# Designing an antibody Fv against a pyridoxamine 5'-phosphate oxidase domain protein

The target is a pyridoxamine 5'-phosphate oxidase N-terminal domain-containing protein.

Target sequence: MALNKSEITKLLSKEQLVYIATVKQNGNPHIAPIWFVYHQGKIYFETDKTTVKFGNIKRHNRIALCFSGKPGYIIEGSVEWWVEKEAPVPFRKLLWEKYGKDMDDSYITEKTYIFEVIPEKEMSWHYAPGWD

Starting Fv, with the heavy and light chains each numbered sequentially: VH: QVQLVQSGAEVKKPGASVKVSCKASGYTFTDGLMHWVRQAPGQGLEWMGRIIIEFDVTKYAPRLQDRVTMTRDTSTSTVYMELSSLRSEDTAVYYCARIAVPGDDYWGQGTTVTVSS VL: DVVMTQSPLSLPVTLGQPASISCKSSQSIVNHRGRTLLNWFQQRPGQSPRRLIYWLSNRDSGVPDRFSGSGSGTDFTLKISRVEAEDVGVYYCMQGLKGLYTFGQGTRLEIK

All structures and binding effects described here are computed predictions, and none has been measured.

## The light-chain loops

The first design makes the replacement light Arg35Lys in CDR-L1, and it ranks about the same as the starting sequence. Arginine forms salt bridges with target Asp48 and Glu110. The shorter lysine keeps only the bridge to Glu110, while light Trp55 gains a contact with target Ser106. The link to Asp48 therefore seems dispensable. A replacement is carried forward only when it ranks higher, so the starting Fv remains the parent sequence.

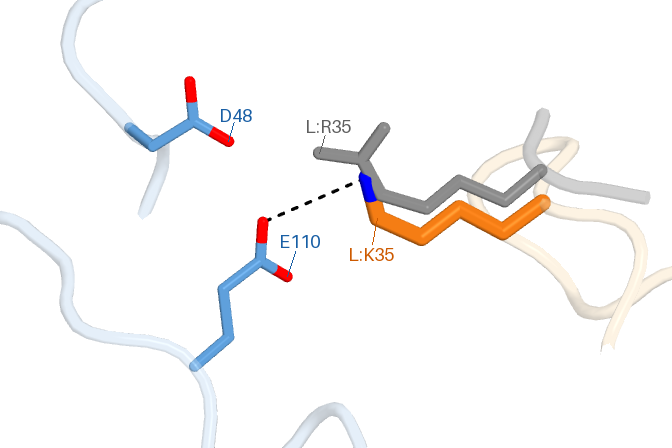
Light Arg35Lys beside target Asp48 and Glu110, with the old side chain in gray, the new one in orange and target residues in blue. The close-ups each come from a single predicted structure, whose polar contacts are dashed; the text follows the consensus of the predictions, so the two can differ.

Light Lys98Arg, in CDR-L3, leaves predicted binding essentially unchanged. Both side chains lie against target Asp102 and form a salt bridge with it, so either form of positive charge appears to serve. The parent sequence keeps lysine.

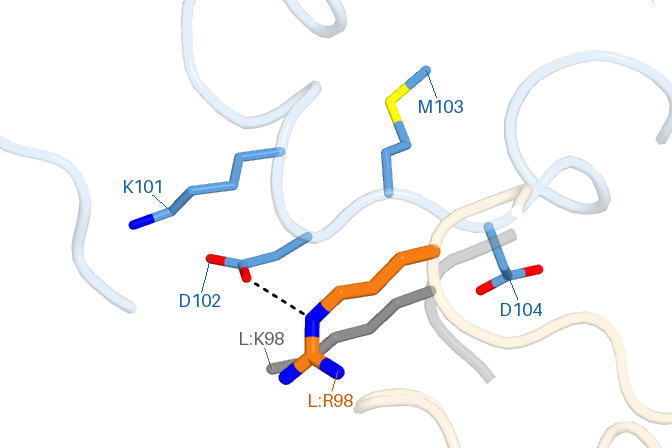
Light Lys98Arg with target Lys101, Asp102, Met103 and Asp104.

With light Arg35Ser, the design again ranks level with the parent sequence. Serine makes no lasting contact with the target, giving up the salt bridges to Asp48 and Glu110. Elsewhere, light Trp55 meets target Ser106 and heavy Phe55 loses target Ile108. Together with the lysine result, this suggests that these bridges add little, as is common when water competes for the charges.

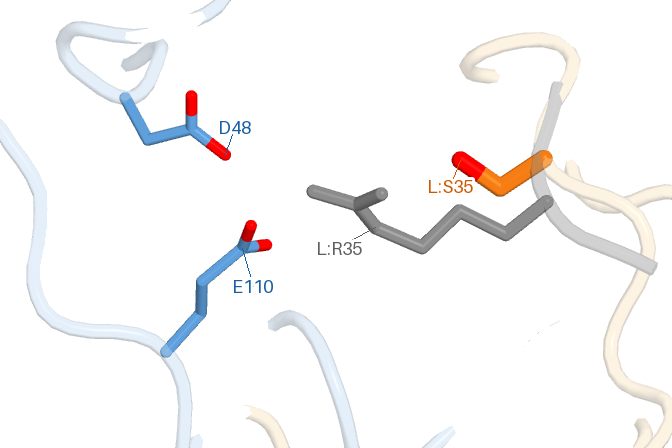
Light Arg35Ser with target Asp48 and Glu110.

Light His32Gly, also in CDR-L1, brings neither a predicted gain nor a loss. Histidine rests against target Trp35, whereas glycine only grazes target Tyr107. Light Arg33 gains a hydrogen bond to the backbone of target Ser106, but heavy Val101 loses its backbone hydrogen bond to target Thr109, and light Arg35 its bridge to target Asp48. The histidine ring apparently contributes little on balance.

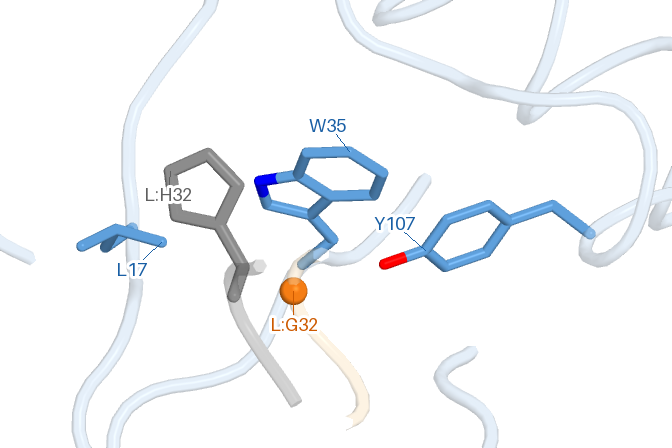
Light His32Gly with target Leu17, Trp35 and Tyr107.

## The heavy-chain loops

Heavy Ile99Leu, in CDR-H3, is about as likely to bind as the parent sequence, by the model. Neither isomer is in sustained contact with the target. Light Arg33 and Trp55 both pick up contacts with target Ser106, without moving the ranking.

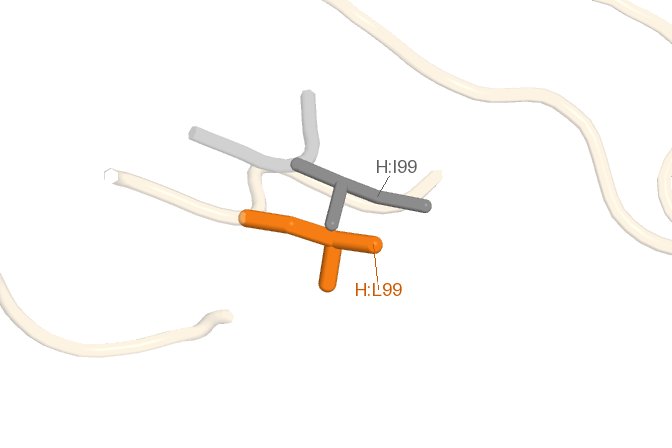
Heavy Ile99Leu, with no target residue near enough to be drawn.

In CDR-H2, heavy Phe55Leu makes no appreciable difference to predicted binding. The phenyl ring lies against target Arg92, Trp96 and Ile108, all in helices. Leucine reaches only Trp96, and light Trp55 again gains target Ser106. A smaller hydrophobic side chain seems adequate here, though phenylalanine stays.

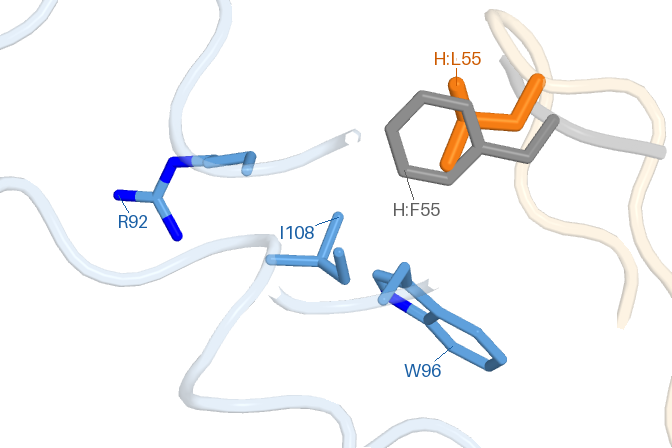
Heavy Phe55Leu with target Arg92, Trp96 and Ile108.

## CDR-L1 near target Trp35 and Tyr107

Light His32Leu is predicted to improve binding. Where histidine meets only target Trp35, leucine settles against target Leu17, Pro33, Ile34 and Trp35. Light Arg33 also gains a hydrogen bond to the backbone of target Ser106, and light Trp55 contacts that serine.

Those Ser106 contacts also arise in designs that rank no higher, so the likelier cause is the fit of a branched, nonpolar side chain to a hydrophobic patch. This also fits the glycine result: if histidine makes poor use of the patch, removing it should cost little. The design becomes the parent sequence.

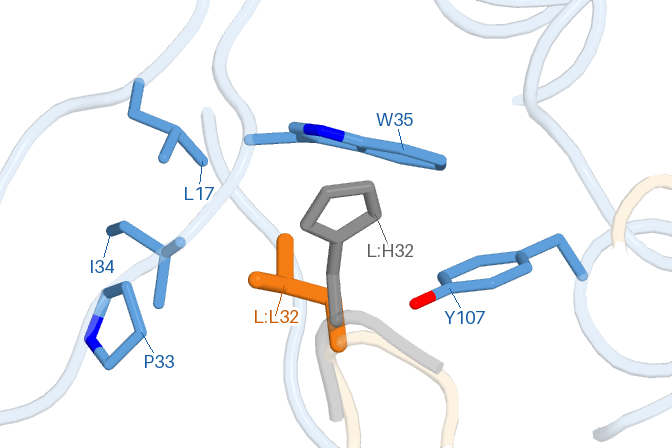
Light His32Leu with target Leu17, Pro33, Ile34, Trp35 and Tyr107.

At the neighboring position, light Arg33Tyr is predicted to impair binding. Arginine forms salt bridges with target Glu46 and Glu110, along with backbone-mediated hydrogen bonds to target Ser106 and Tyr107. Tyrosine preserves the packing against Tyr107, but trades these polar links for a hydrogen bond to the Glu46 backbone. Light Trp55 also loses touch with target Glu110.

A neutral ring is probably a poor substitute for a positive charge between these carboxylates. Unlike light Arg35, this arginine appears to matter, and the parent sequence retains it.

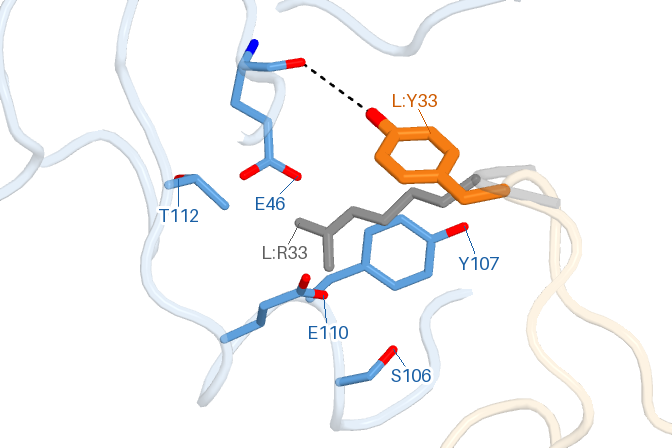
Light Arg33Tyr with target Glu46, Ser106, Tyr107 and Glu110.

## The loops around the target helices

Heavy Val101Pro, in CDR-H3, ranks higher than the parent sequence. In that parent, valine simply leans on target Thr109, while proline makes a backbone hydrogen bond to it. Heavy Pro102 now also contacts target Thr109, and heavy Leu33 reaches target Ile108.

Proline has no amide hydrogen to donate, but its carbonyl can accept a hydrogen bond and its ring restricts the backbone. Consecutive prolines may hold the loop in a shape that suits this helix. The replacement is carried forward alongside light Leu32.

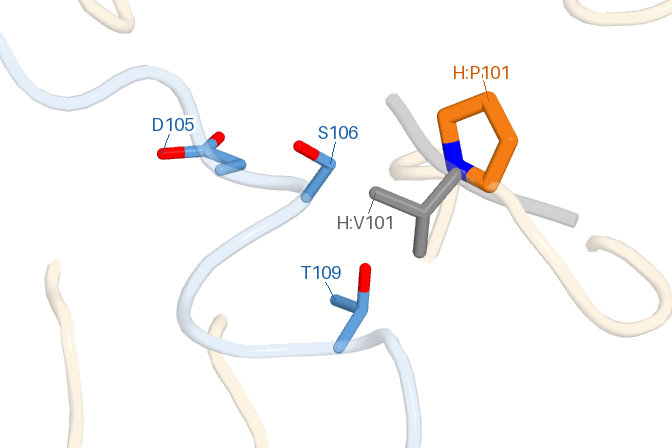
Heavy Val101Pro with target Asp105, Ser106 and Thr109.

The next design, heavy Phe55Tyr, ranks about level with the new parent sequence. Phenylalanine here sits against target Arg92, Lys93, Trp96 and Ile108. Tyrosine, with its added hydroxyl, loses Trp96 and only skims the others. As with leucine, reduced contact carries no evident penalty, which suggests that this position contributes less than its packing implies.

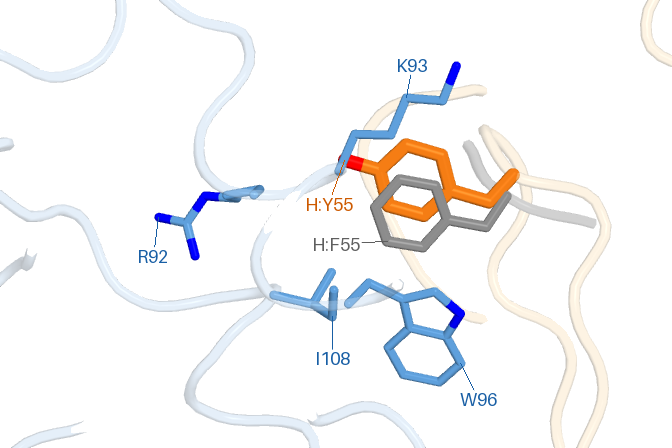
Heavy Phe55Tyr with target Arg92, Lys93, Trp96 and Ile108.

Light Gly99His, in CDR-L3, gives a predicted loss. Glycine makes only glancing contact with target Met103, Asp104 and Asp105. Histidine presses against target Trp96, Met103 and Asp104, and hydrogen bonds to target Asp105 and the backbones of Gly100 and Met103. Heavy Ala100 gains target Thr109, and light Asn31 and Leu32 gain target Tyr107. Meanwhile, packing is lost between heavy Leu33 and target Ile108, and between light Lys98 and target Asp102.

The contacts alone do not explain the result. The ring may crowd the site, or the loop may need the backbone freedom of glycine. More contact does not guarantee a higher rank, and the parent sequence keeps glycine.

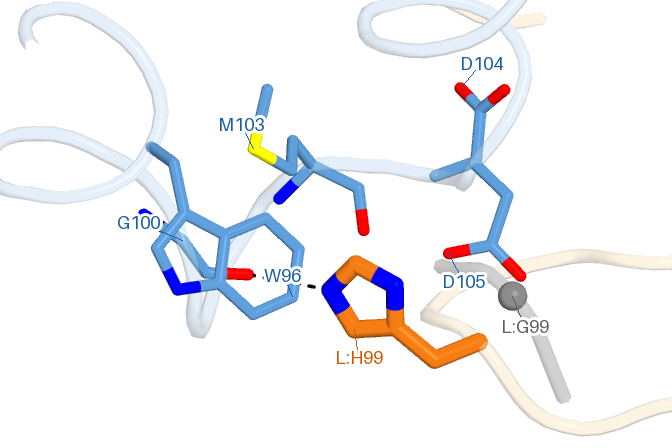
Light Gly99His with target Trp96, Gly100, Met103, Asp104 and Asp105.

Predicted binding holds steady with heavy Asp104Pro, in CDR-H3. Neither residue engages the target consistently. Removing a charge and stiffening the backbone seem to offer nothing at this point in the loop, and the replacement is dropped.

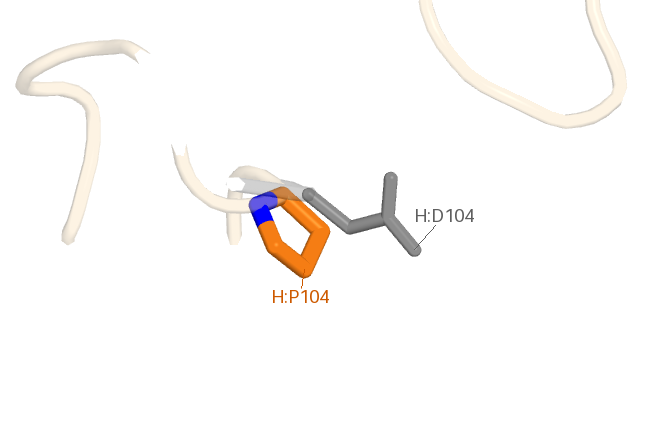
Heavy Asp104Pro, with no target residue close enough to show.

Heavy Phe55Ile is likewise neutral in the predictions. Isoleucine keeps the contact with target Trp96 and gives up target Arg92, Lys93 and Ile108. Leucine, tyrosine and isoleucine all rank near phenylalanine, so the position looks tolerant of both aliphatic and aromatic side chains.

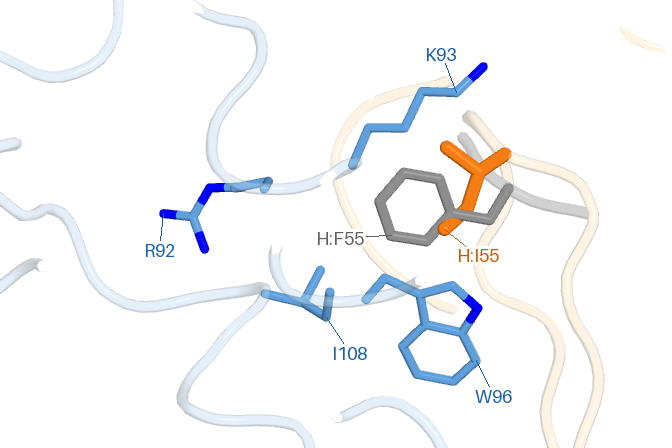
Heavy Phe55Ile with target Arg92, Lys93, Trp96 and Ile108.

In CDR-H1, heavy His35Tyr leaves the ranking much as it is. Histidine only brushes target Asp105, whereas the longer tyrosine forms a hydrogen bond with it. That aspartate already has partners in heavy Arg50 and light Tyr101, so another may add little. Histidine stays.

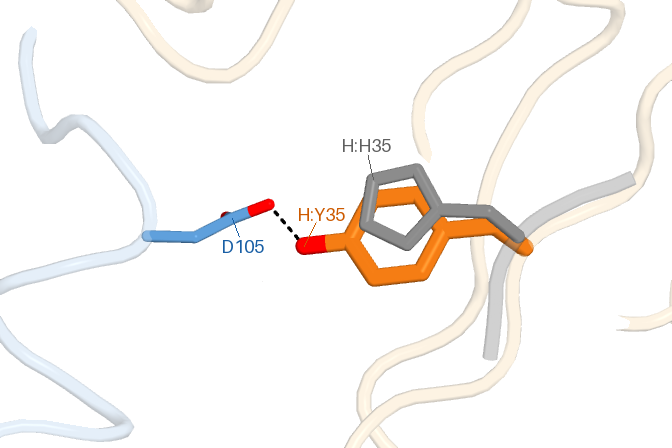
Heavy His35Tyr with target Asp105.

Heavy Val57Ala, in CDR-H2, makes the Fv more likely to bind, by the model. Both valine and alanine contact target Trp96, and the new contact appears elsewhere, between heavy Ala100 and target Asp105. A smaller side chain may let the heavy chain settle more comfortably against the helices, although the contacts give only weak support for this. The replacement is kept.

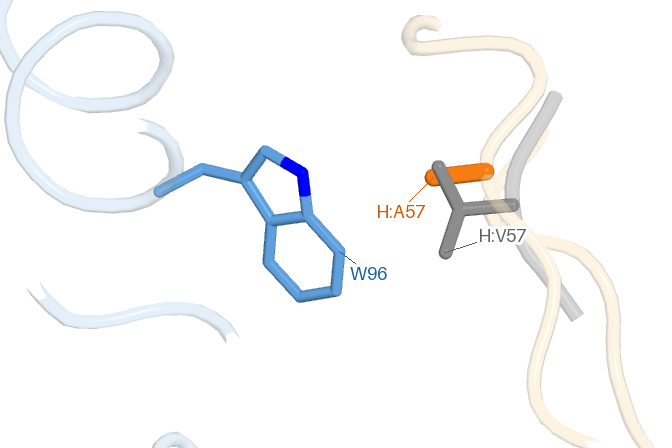
Heavy Val57Ala with target Trp96.

## The interface as a whole

The best design combines light His32Leu, heavy Val101Pro and heavy Val57Ala. It ranks far higher than the starting Fv, and its interface is predicted with confidence.

Final sequence: VH: QVQLVQSGAEVKKPGASVKVSCKASGYTFTDGLMHWVRQAPGQGLEWMGRIIIEFDATKYAPRLQDRVTMTRDTSTSTVYMELSSLRSEDTAVYYCARIAPPGDDYWGQGTTVTVSS VL: DVVMTQSPLSLPVTLGQPASISCKSSQSIVNLRGRTLLNWFQQRPGQSPRRLIYWLSNRDSGVPDRFSGSGSGTDFTLKISRVEAEDVGVYYCMQGLKGLYTFGQGTRLEIK

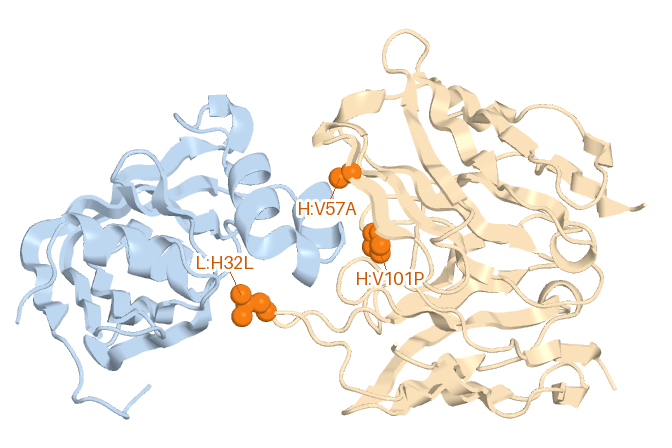
The whole final complex, with the target in pale blue, the binder in pale orange and the side chains that differ from the start as orange spheres.

Against this target, the predictions favor a hydrophobic side chain such as leucine at light 32, covering target Leu17, Pro33, Ile34 and Trp35, next to an arginine at light 33 that pairs with target Glu46 and Glu110. On the heavy chain, they favor proline at 101 beside target Thr109 and a small side chain at 57 against target Trp96.

In the final model, the target's acidic stretch is met by positive charges and hydrogen-bonding groups. Light Lys98 pairs with target Asp102, light Asn31 with target Asp104, and heavy His35, heavy Arg50 and light Tyr101 with target Asp105. Light Asn31, heavy Arg50 and light Tyr101 are never replaced, so their importance is inferred from contacts alone.

Light 35 and heavy 55 tolerate every replacement tried, and light 98 accepts either lysine or arginine. The changes to avoid, according to the predictions, are trading the charge at light 33 for a neutral aromatic ring and putting a bulky residue such as histidine in place of light Gly99.